# Recognizing a DUF4258 domain-containing protein with an antibody Fv

The site on this DUF4258 domain-containing protein poses a problem of mixed chemistry. Acidic and basic side chains lie among hydrophobic ones, while glycines leave stretches of backbone exposed. A binder must bury the nonpolar surface without stranding the polar groups beside it.

Target sequence: MNHTPIPPNLLNDAYNRIGGLPFKHRGIMINRELIKATMEILNAESNKSLPQNHRNVVWENTPDGLDKRIKESLNTDQRRANIISDVLEEAGIVEIIQVINPKTGRTVKGTKLLQEWTW

Starting Fv: VH: QVQLVQSGAEVKKPGSSVKVSCKASGGSFSSYIISWVRQAPGQGLEWMGGIFSFPGNTNYAQKFQGRVTITADESTSTAYMELSSLRSEDTAVYYCARRKLRGYSAWLDVWGKGTTVTVSS VL: QSVLTQPPSVSAAPGQKVTISCSGSSSYIGGTYVSWYQQLPGTAPKLLIYDDNKRASGIPDRFSGSKSGTSATLGITGLQTGDEADYYCGTPDSSNFNKYVFGGGTKLTVL

Folding the sequences together gives this model.
Amino acid sequence: MNHTPIPPNLLNDAYNRIGGLPFKHRGIMINRELIKATMEILNAESNKSLPQNHRNVVWENTPDGLDKRIKESLNTDQRRANIISDVLEEAGIVEIIQVINPKTGRTVKGTKLLQEWTW
Amino acid sequence: QVQLVQSGAEVKKPGSSVKVSCKASGGSFSSYIISWVRQAPGQGLEWMGGIFSFPGNTNYAQKFQGRVTITADESTSTAYMELSSLRSEDTAVYYCARRKLRGYSAWLDVWGKGTTVTVSS
Amino acid sequence: QSVLTQPPSVSAAPGQKVTISCSGSSSYIGGTYVSWYQQLPGTAPKLLIYDDNKRASGIPDRFSGSKSGTSATLGITGLQTGDEADYYCGTPDSSNFNKYVFGGGTKLTVL
């Protein structure tokens, strides 16, 4: 997995693409920290994607996915993967895809970092 | 399946303002990026500006900066463009269009039919 | 006065091929993706081509797009009288992706 920090120029491009940071969307604060963490988490995957898995479950039962990793990275339980993914999709940074949930084998909503935004 | 329905034609006097609406119907409006494009008689297309859904931030072409205001009402799926201090040169058809983007590519895939604004004394 | 330069007009007979150029700089055509729009007389523009060479839904394959260096080209084969229209190239502004610019437009006459 690629854990290299996002290059500063690429990160600044993302901030400028979204604009108006920080802001709230559907109760979630969209800020520079959330954008950076989300992009780095996705880029670390070989396929640049993760299932969103943003349902409210107790921590012990939380399935692996973008929501869990954001919460761990930012030490918070207020981040919603679907909400940040919609913001990033509008900005052309990610795409919303269908992925296989490894626990259930079912197709679920996932988020993929677009190639132009990988490093 | 997505349609953009614009408000009707307007006749305005110099020095006044005009506000044109653009209502999205069909499809989901939750991620609409709306651009405004004008076309004076016999002239080409001019991009005026646009508005993003999150957080509703706007970008304007330098030519229109200070005279144009673009807003949106998410609850009604309607965007608005207001042009102030009207002059005869502002006589044009005003289009709204949905902006799509992916990576470093952007395009206007759905267009309204246009709103004719005539500025005359 | 656009940073994207198009010829003002082109013409050809029915059944022939025409090309319409859109010239920019390394910052525009060379560094961005080009779209093409058709505007039939008295109507709103319609998307023909996006991402340099991808046809929009419902656009026949006789319309094509290409890019070389700082120049983009719209090609139309099997020219029909109904293709008589104004054609515009467009692209994001390279200095601010959230903006957009159009070429000056090209009037296609089918003789």
């Amino acid at each position: 997995m690629n854990h290299t920090p996002i290059p500063p120029n690429l990160l600044n491009d993302a901030y400028n693409r979204i604009g108006g940071l920080p802001f709230k969307h559907r109760g979630i604060m969209i800020n520079r920290e959330l954008i950076k963490a989300t992009m780095e988490i996705l880029n670390a995957e070989s396929n640049k994607s993760l299932p969103q898995n943003h349902r409210n479950v107790v921590w012990e039962n939380t399935p692996d996915g973008l929501d869990k990793r954001i919460k761990e990275s930012l030490n918070t339980d207020q981040r919603r993967a679907n909400i940040i993914s919609d913001v990033l999709e509008e900005a052309g940074i990610v795409e919303i895809i269908q992925v296989i949930n490894p626990k259930t084998g079912r197709t679920v909503k996932g988020t993929k970092l677009l190639q132009e935004w990988t490093w | 399946q997505v349609q953009l329905v614009q408000s009707g034609a307007e006749v305005k006097k110099p020095g006044s303002s005009v506000k044109v609406s653009c209502k999205a119907s069909g499809g989901s409006f939750s991620s609409y990026i709306i651009s405004w494009v004008r076309q004076a008689p016999g002239q080409g297309l001019e991009w005026m500006g646009g508005i993003f859904s999150f957080p509703g931030n706007t970008n304007y072409a330098q030519k229109f900066q200070g005279r144009v205001t673009i807003t949106a009402d998410e609850s009604t799926s309607t965007a608005y463009m207001e042009l102030s201090s009207l002059r005869s040169e502002d006589t044009a058809v005003y289009y709204c269009a949905r902006r799509k983007l992916r990576g470093y590519s952007a395009w206007l895939d759905v267009w309204g039919k246009g709103t004719t604004v005539t500025v005359s004394s | 006065q656009s940073v994207l330069t198009q010829p003002p007009s082109v013409s050809a007979a029915p059944g022939q091929k025409v090309t319409i150029s859109c010239s920019g700089s390394s910052s525009y055509i060379g560094g961005t993706y080009v779209s093409w729009y058709q505007q039939l007389p008295g109507t709103a523009p319609k998307l023909l081509i996006y991402d340099d060479n991808k046809r929009a839904s419902g656009i026949p394959d006789r319309f094509s797009g290409s890019k070389s260096g700082t120049s983009a080209t719209l090609g139309i084969t099997g020219l029909q009288t109904g293709d008589e229209a104004d054609y515009y190239c467009g692209t994001p502004d390279s200095s601010n992706f959230n903006k957009y610019v159009f070429g000056g437009g090209t009037k296609l006459t089918v003789l």

All structures and binding changes here are computational predictions, not experimental observations. H: and L: mark the binder's heavy and light chains, each numbered sequentially, and unprefixed residues belong to the target. Each candidate is compared with the parent sequence, the best design so far.

## H:p.Arg102His

H:Arg102, in CDR-H3, forms a salt bridge with Glu95 and rests against Leu114. The short version for this edit: likely worse binding. No reliable pose emerges. Histidine is shorter and mostly neutral, so it probably cannot sustain the ion pair. The parent sequence stays.

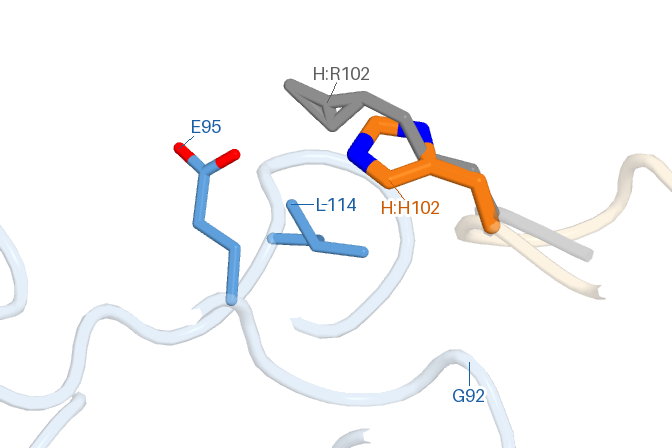
H:p.Arg102His near Glu95 and Leu114, with the old side chain gray, the new one orange and target residues blue. Here and below, any dashes link polar atoms that lie close in one sampled model; the description keeps to bonds found in a majority of the models.

## H:p.Pro55Arg + H:p.Arg102Thr

H:Pro55, in CDR-H2, lies against Gly20 and Phe23, while H:Arg102 pairs with Glu95. When the two edits are examined together, predicted binding is greatly diminished, and both are dropped. The placement is uncertain. Threonine cannot form the salt bridge, and arginine may be too large beside Phe23.

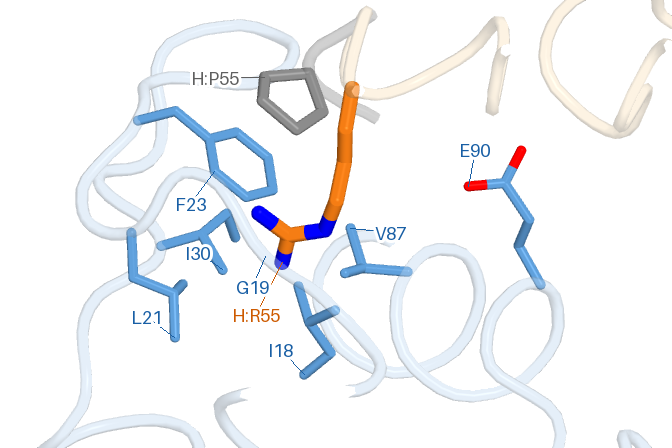
H:p.Pro55Arg overlaid on the parent pose, near Ile18, Gly19 and Phe23.

## L:p.Asn98Asp

L:Asn98, in CDR-L3, hydrogen-bonds to the backbone of Asn16 and Arg17. Here the edit sharply lowers predicted binding and is discarded. Without a dependable pose, the reason must be inferred: an amide can donate hydrogen bonds to backbone carbonyls, whereas a carboxylate of similar shape would repel them.

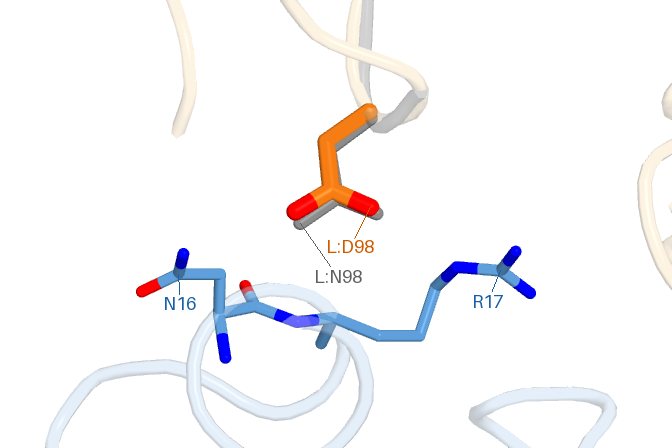
L:p.Asn98Asp overlaid on the parent pose, beside Asn16 and Arg17.

## H:p.Tyr104Ser

H:Tyr104, in CDR-H3, leans on Glu116 and Trp117. This edit is expected to improve binding, and it enters the parent sequence. Serine only grazes Glu116, but over in CDR-H2, H:Asn57 gains a hydrogen bond to the Ile18 backbone. Removing the ring may let the Fv settle differently, since the local contacts alone do not explain the gain.

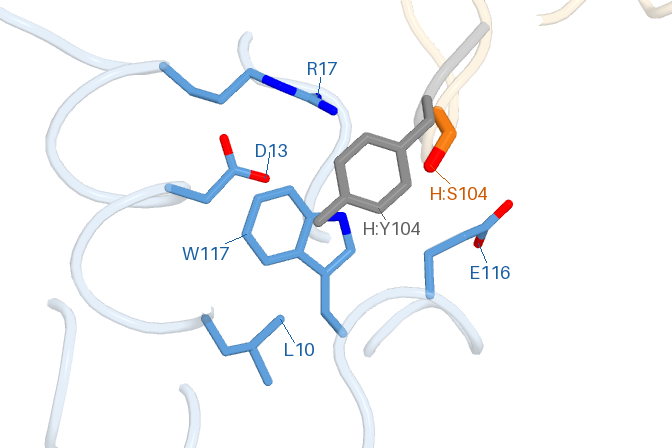
H:p.Tyr104Ser near Arg17, Glu116 and Trp117.

## H:p.Leu101Phe + H:p.Arg102His + L:p.Phe97Trp + L:p.Asn98Tyr

In CDR-H3, H:Leu101 touches Ala91 and H:Arg102 pairs with Glu95. In CDR-L3, L:Phe97 rests on Arg17 and L:Asn98 bonds to its backbone. The short version: likely much worse binding, so the parent sequence stands. No pose is well defined. The histidine is already unfavorable alone, and the larger rings may add crowding.

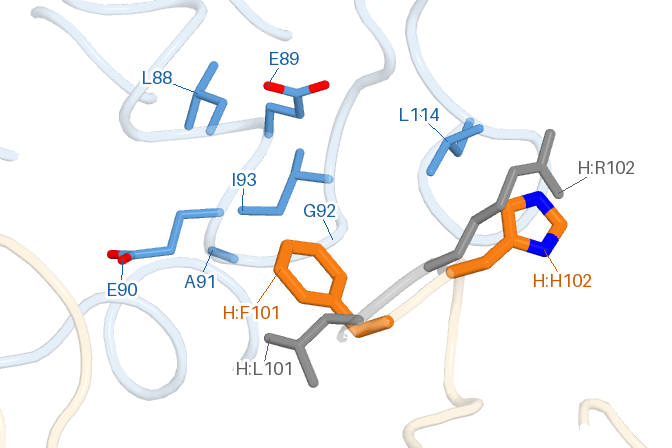
H:p.Leu101Phe + H:p.Arg102His overlaid on the parent pose, near Ala91, Gly92 and Leu114.

## H:p.Ser30Lys + L:p.Phe97Gly

H:Ser30, in CDR-H1, brushes Glu90, and L:Phe97 covers part of Arg17. Modelled binding is strongly diminished by this pair, which is set aside. The complex has no trustworthy arrangement. Glycine removes the aromatic surface offered to Arg17, a plausible cost, though the lysine may also contribute.

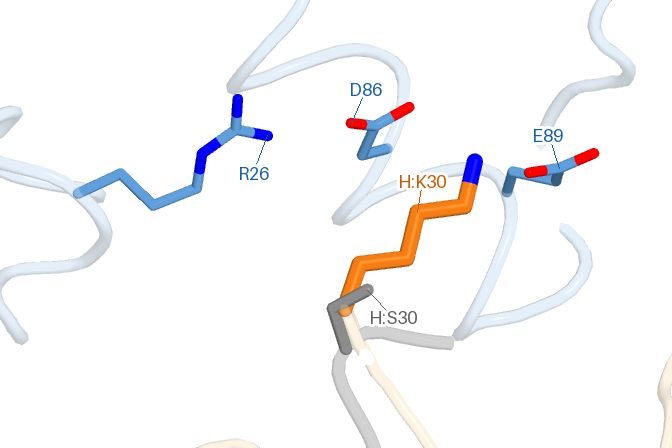
H:p.Ser30Lys near Arg26, Asp86 and Glu89.

## H:p.Pro55Ser + H:p.Asn57Tyr + H:p.Arg99Thr + H:p.Leu101Arg

H:Pro55 contacts Phe23, H:Asn57 bonds to the Ile18 backbone, and H:Leu101 touches Ala91. H:Arg99, in CDR-H3, has no lasting target contact. Here the combination raises predicted binding and becomes the parent sequence.

H:Ser55 stays against Phe23, H:Tyr57 lies over Gly19 and Gly20, and H:Thr99 remains uninvolved. H:Arg101 keeps the Ala91 contact and adds a hydrogen bond to the Arg17 backbone. Nearby, H:Phe52 gains Ile18, while H:Ser53 loses its bonds to Glu90 and H:Phe54 leaves Val87. Better coverage from Arg17 to Gly20 may outweigh those losses, but no single edit can be credited.

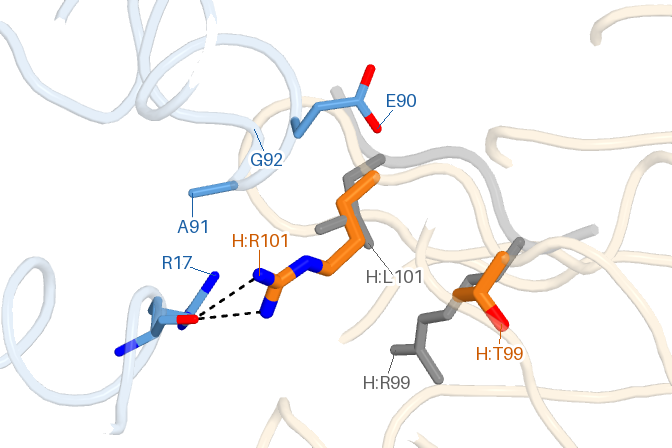
H:p.Leu101Arg + H:p.Arg99Thr near Arg17, Glu90 and Ala91.

## H:p.Arg102Asn

H:Arg102 still engages Glu95 and Leu114. This edit is expected to weaken binding severely and is not retained. No convincing pose results. Asparagine is polar but lacks arginine's charge and reach, the same likely shortcomings as histidine and threonine.

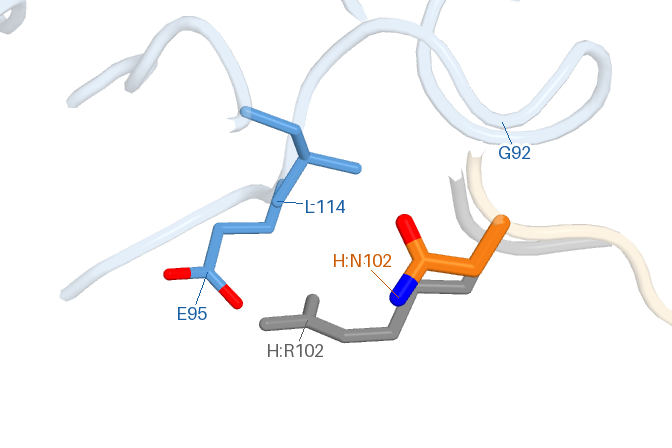
H:p.Arg102Asn overlaid on the parent pose, near Glu95 and Leu114.

## H:p.Arg101Lys + L:p.Asn98Asp

H:Arg101 touches Ala91 and bonds to the Arg17 backbone, while L:Asn98 bonds to that of Asn16. The short version for the pair: likely far worse binding, with neither edit kept. The pose is unresolved. Aspartate is strongly unfavorable alone in an earlier parent sequence, so this candidate says little about lysine.

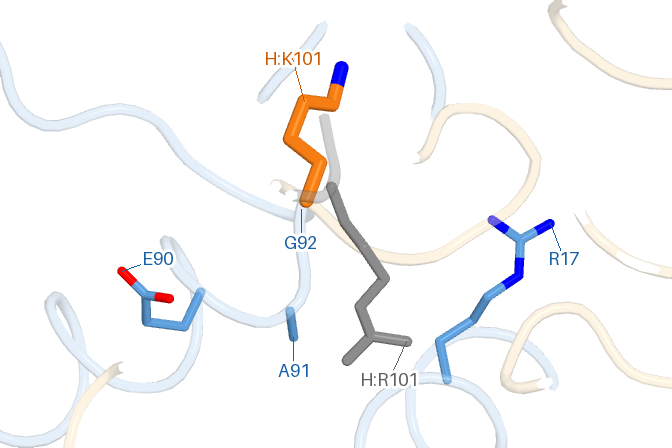
H:p.Arg101Lys overlaid on the parent pose, near Arg17 and Ala91.

## H:p.Ser30Ala + H:p.Ser55Tyr + H:p.Ser104Asp + L:p.Tyr33Phe

H:Ser55 sits against Phe23. The other contacts are faint: H:Ser30 with His25 and Arg26, H:Ser104 with Arg17 and Glu116, and L:Tyr33, in CDR-L1, with Glu116. Computed binding is markedly diminished, and the parent sequence holds. No clear placement emerges. Tyrosine may crowd Phe23, and aspartate may repel Glu116.

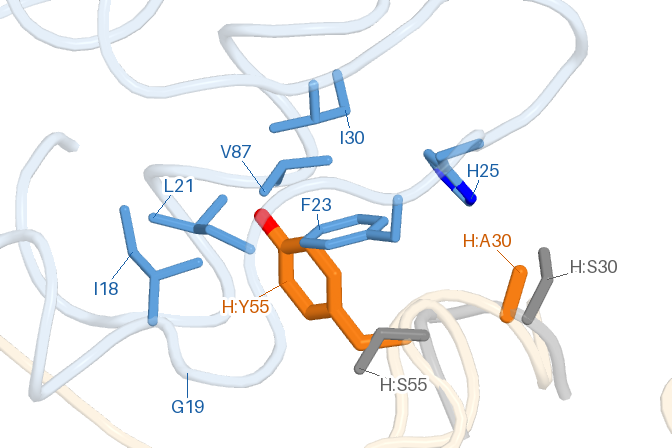
H:p.Ser55Tyr + H:p.Ser30Ala overlaid on the parent pose, near Ile18, Phe23 and His25.

## H:p.Tyr32Phe + H:p.Phe54Pro

H:Tyr32, in CDR-H1, skims Glu90, while H:Phe54, in CDR-H2, meets Phe23 and His25. Here the pair raises predicted binding and is carried forward.

Both new residues keep those contacts, and the changes appear in their neighbors. H:Ile33 now lies against Glu90 and forms a backbone hydrogen bond with it. H:Phe52 reaches Val87, although H:Tyr57 lets go of Gly20. Compact, rigid proline may allow a closer approach to the helix bearing Val87 and Glu90, but neither edit is tested alone.

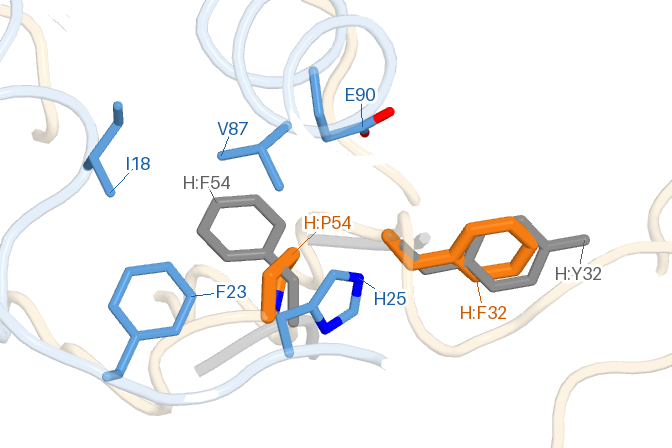
H:p.Phe54Pro + H:p.Tyr32Phe near Phe23, His25, Val87 and Glu90.

## H:p.Ser31Tyr + H:p.Pro54Phe + H:p.Arg101Tyr + L:p.Phe97Met

H:Ser31, in CDR-H1, grazes Glu90, and H:Pro54 meets Phe23 and His25. H:Arg101 and L:Phe97 engage the backbone and surface of Arg17, respectively. These edits are expected to weaken binding greatly, and none is kept.

New contacts are nevertheless plentiful. H:Tyr31 hydrogen-bonds to His25 and Arg26, H:Phe54 reaches Val87 and Glu90, and H:Lys100 forms a salt bridge with Glu90. However, H:Tyr101 and L:Met97 hardly meet Arg17, H:Phe52 loses Ile18 and Val87, and H:Ile33 loses its hydrogen bond. The additions apparently cannot repay this loosening.

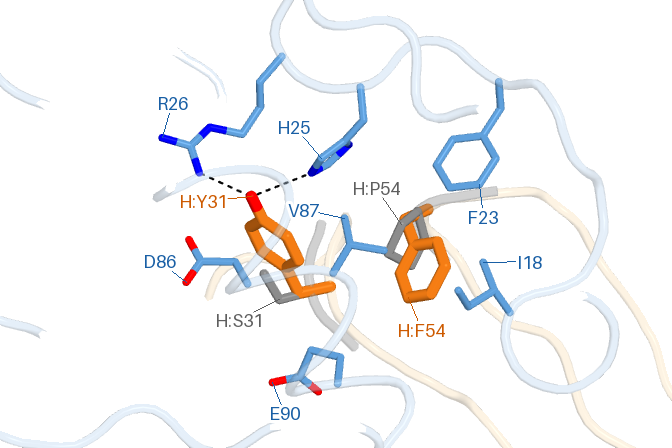
H:p.Ser31Tyr + H:p.Pro54Phe near His25, Arg26, Val87 and Glu90.

## H:p.Ser31Gly + H:p.Ser55Ala + H:p.Tyr57Leu + H:p.Arg102Phe

H:Ser31 brushes Glu90, and H:Arg102 pairs with Glu95. In the current parent sequence, H:Ser55 bonds to the backbone of Ile18 and Gly19, and H:Tyr57 covers both residues. The short version: likely much worse binding, so the candidate is dropped. Its pose is indeterminate. Losing the serine hydroxyl, the tyrosine ring and the salt bridge could each matter.

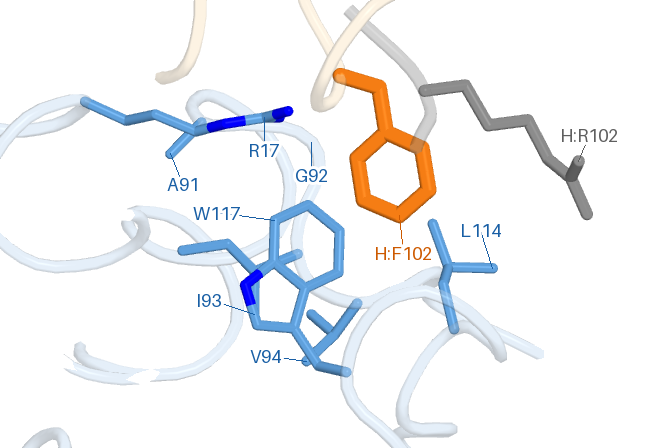
H:p.Arg102Phe overlaid on the parent pose, near Gly92, Leu114 and Trp117.

## H:p.Phe32Trp + H:p.Phe52Tyr + H:p.Tyr57Val + H:p.Arg101Leu

H:Phe32 skims Glu90, while H:Phe52 nestles among Ile18, Val87, Glu90 and Ala91. H:Tyr57 covers Ile18 and Gly19, and H:Arg101 bonds to the Arg17 backbone. Predicted binding is heavily diminished, leaving the parent sequence in place. No pose is dependable. A hydroxyl at H:52 may be costly to bury, valine offers less cover, and leucine cannot replace arginine's hydrogen bond.

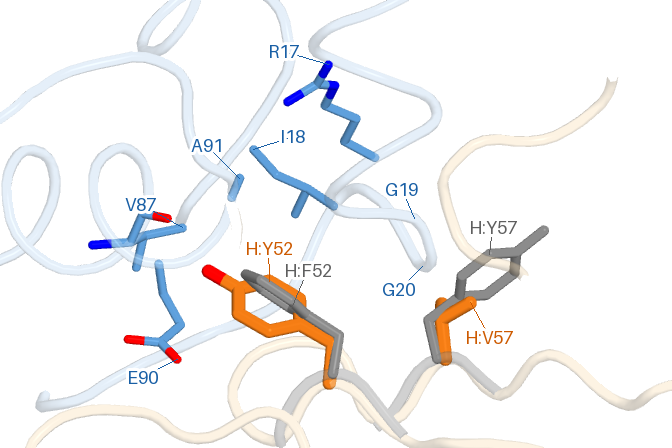
H:p.Phe52Tyr + H:p.Tyr57Val overlaid on the parent pose, near Ile18, Gly19, Val87 and Ala91.

## H:p.Pro54Met + H:p.Ser55Thr

H:Pro54 meets Phe23 and His25, while H:Ser55 touches Phe23 and bonds to the backbone of Ile18 and Gly19. Here the pair steeply lowers predicted binding and is discarded.

Methionine adds Val87 to its contacts, H:Tyr57 regains Gly20, and H:Arg101 bonds to the Glu90 backbone. Yet threonine fails to keep serine's hydrogen bonds, H:Phe52 loses Val87 and Ala91, and H:Ile33 loses its bond to Glu90. The extra bulk plausibly pushes CDR-H2 out of register.

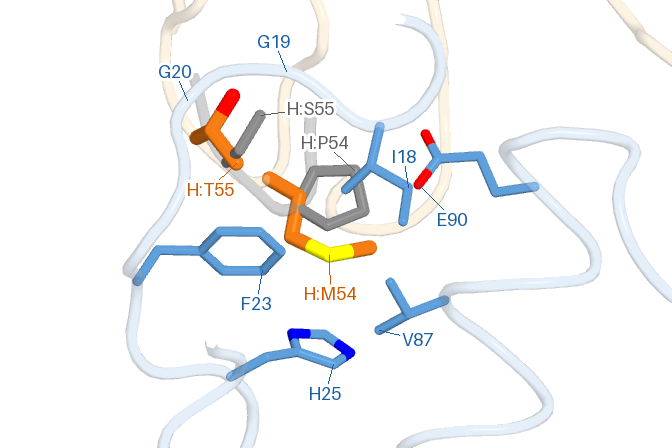
H:p.Pro54Met + H:p.Ser55Thr near Ile18, Gly19, Phe23 and Val87.

## The resulting design

The best design carries H:p.Tyr32Phe + H:p.Phe54Pro + H:p.Pro55Ser + H:p.Asn57Tyr + H:p.Arg99Thr + H:p.Leu101Arg + H:p.Tyr104Ser. It is predicted to bind far better than the starting Fv, with a confidently modelled interface.

Final Fv: VH: QVQLVQSGAEVKKPGSSVKVSCKASGGSFSSFIISWVRQAPGQGLEWMGGIFSPSGYTNYAQKFQGRVTITADESTSTAYMELSSLRSEDTAVYYCARTKRRGSSAWLDVWGKGTTVTVSS VL: QSVLTQPPSVSAAPGQKVTISCSGSSSYIGGTYVSWYQQLPGTAPKLLIYDDNKRASGIPDRFSGSKSGTSATLGITGLQTGDEADYYCGTPDSSNFNKYVFGGGTKLTVL

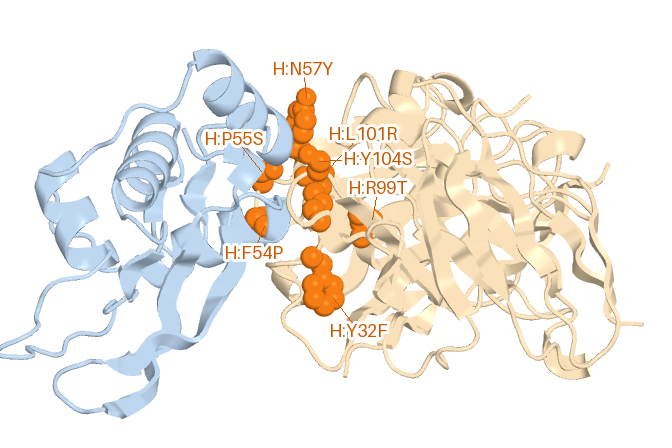
The whole final complex, with the target pale blue, the binder pale orange and side chains that differ from the start as orange spheres.

## What this target asks of a binder

Single edits give the firmest guidance. The predictions favor a long cationic arginine at H:102 for Glu95, a neutral amide at L:98 for the backbone around Asn16, and a small serine over tyrosine at H:104.

The other preferences rest on combined edits and modelled contacts. Phenylalanine suits H:52, amid Ile18, Val87 and Ala91, as it does L:97, against Arg17. Compact proline and serine suit H:54 and H:55 beside Phe23, with tyrosine at H:57 covering Ile18 and Gly19. H:Ser55, H:Arg101 and H:Gly103 satisfy the target backbone from Arg17 to Gly19, with H:Gly103 also bonding to Gly92, while H:Ile33 holds Glu90.

The predictions disfavor removing the charge at H:102, placing a carboxylate at L:98 and, more tentatively, enlarging H:54 or H:55. They also argue against buying new contacts at the rim by loosening the hydrophobic packing and backbone hydrogen bonds at the center.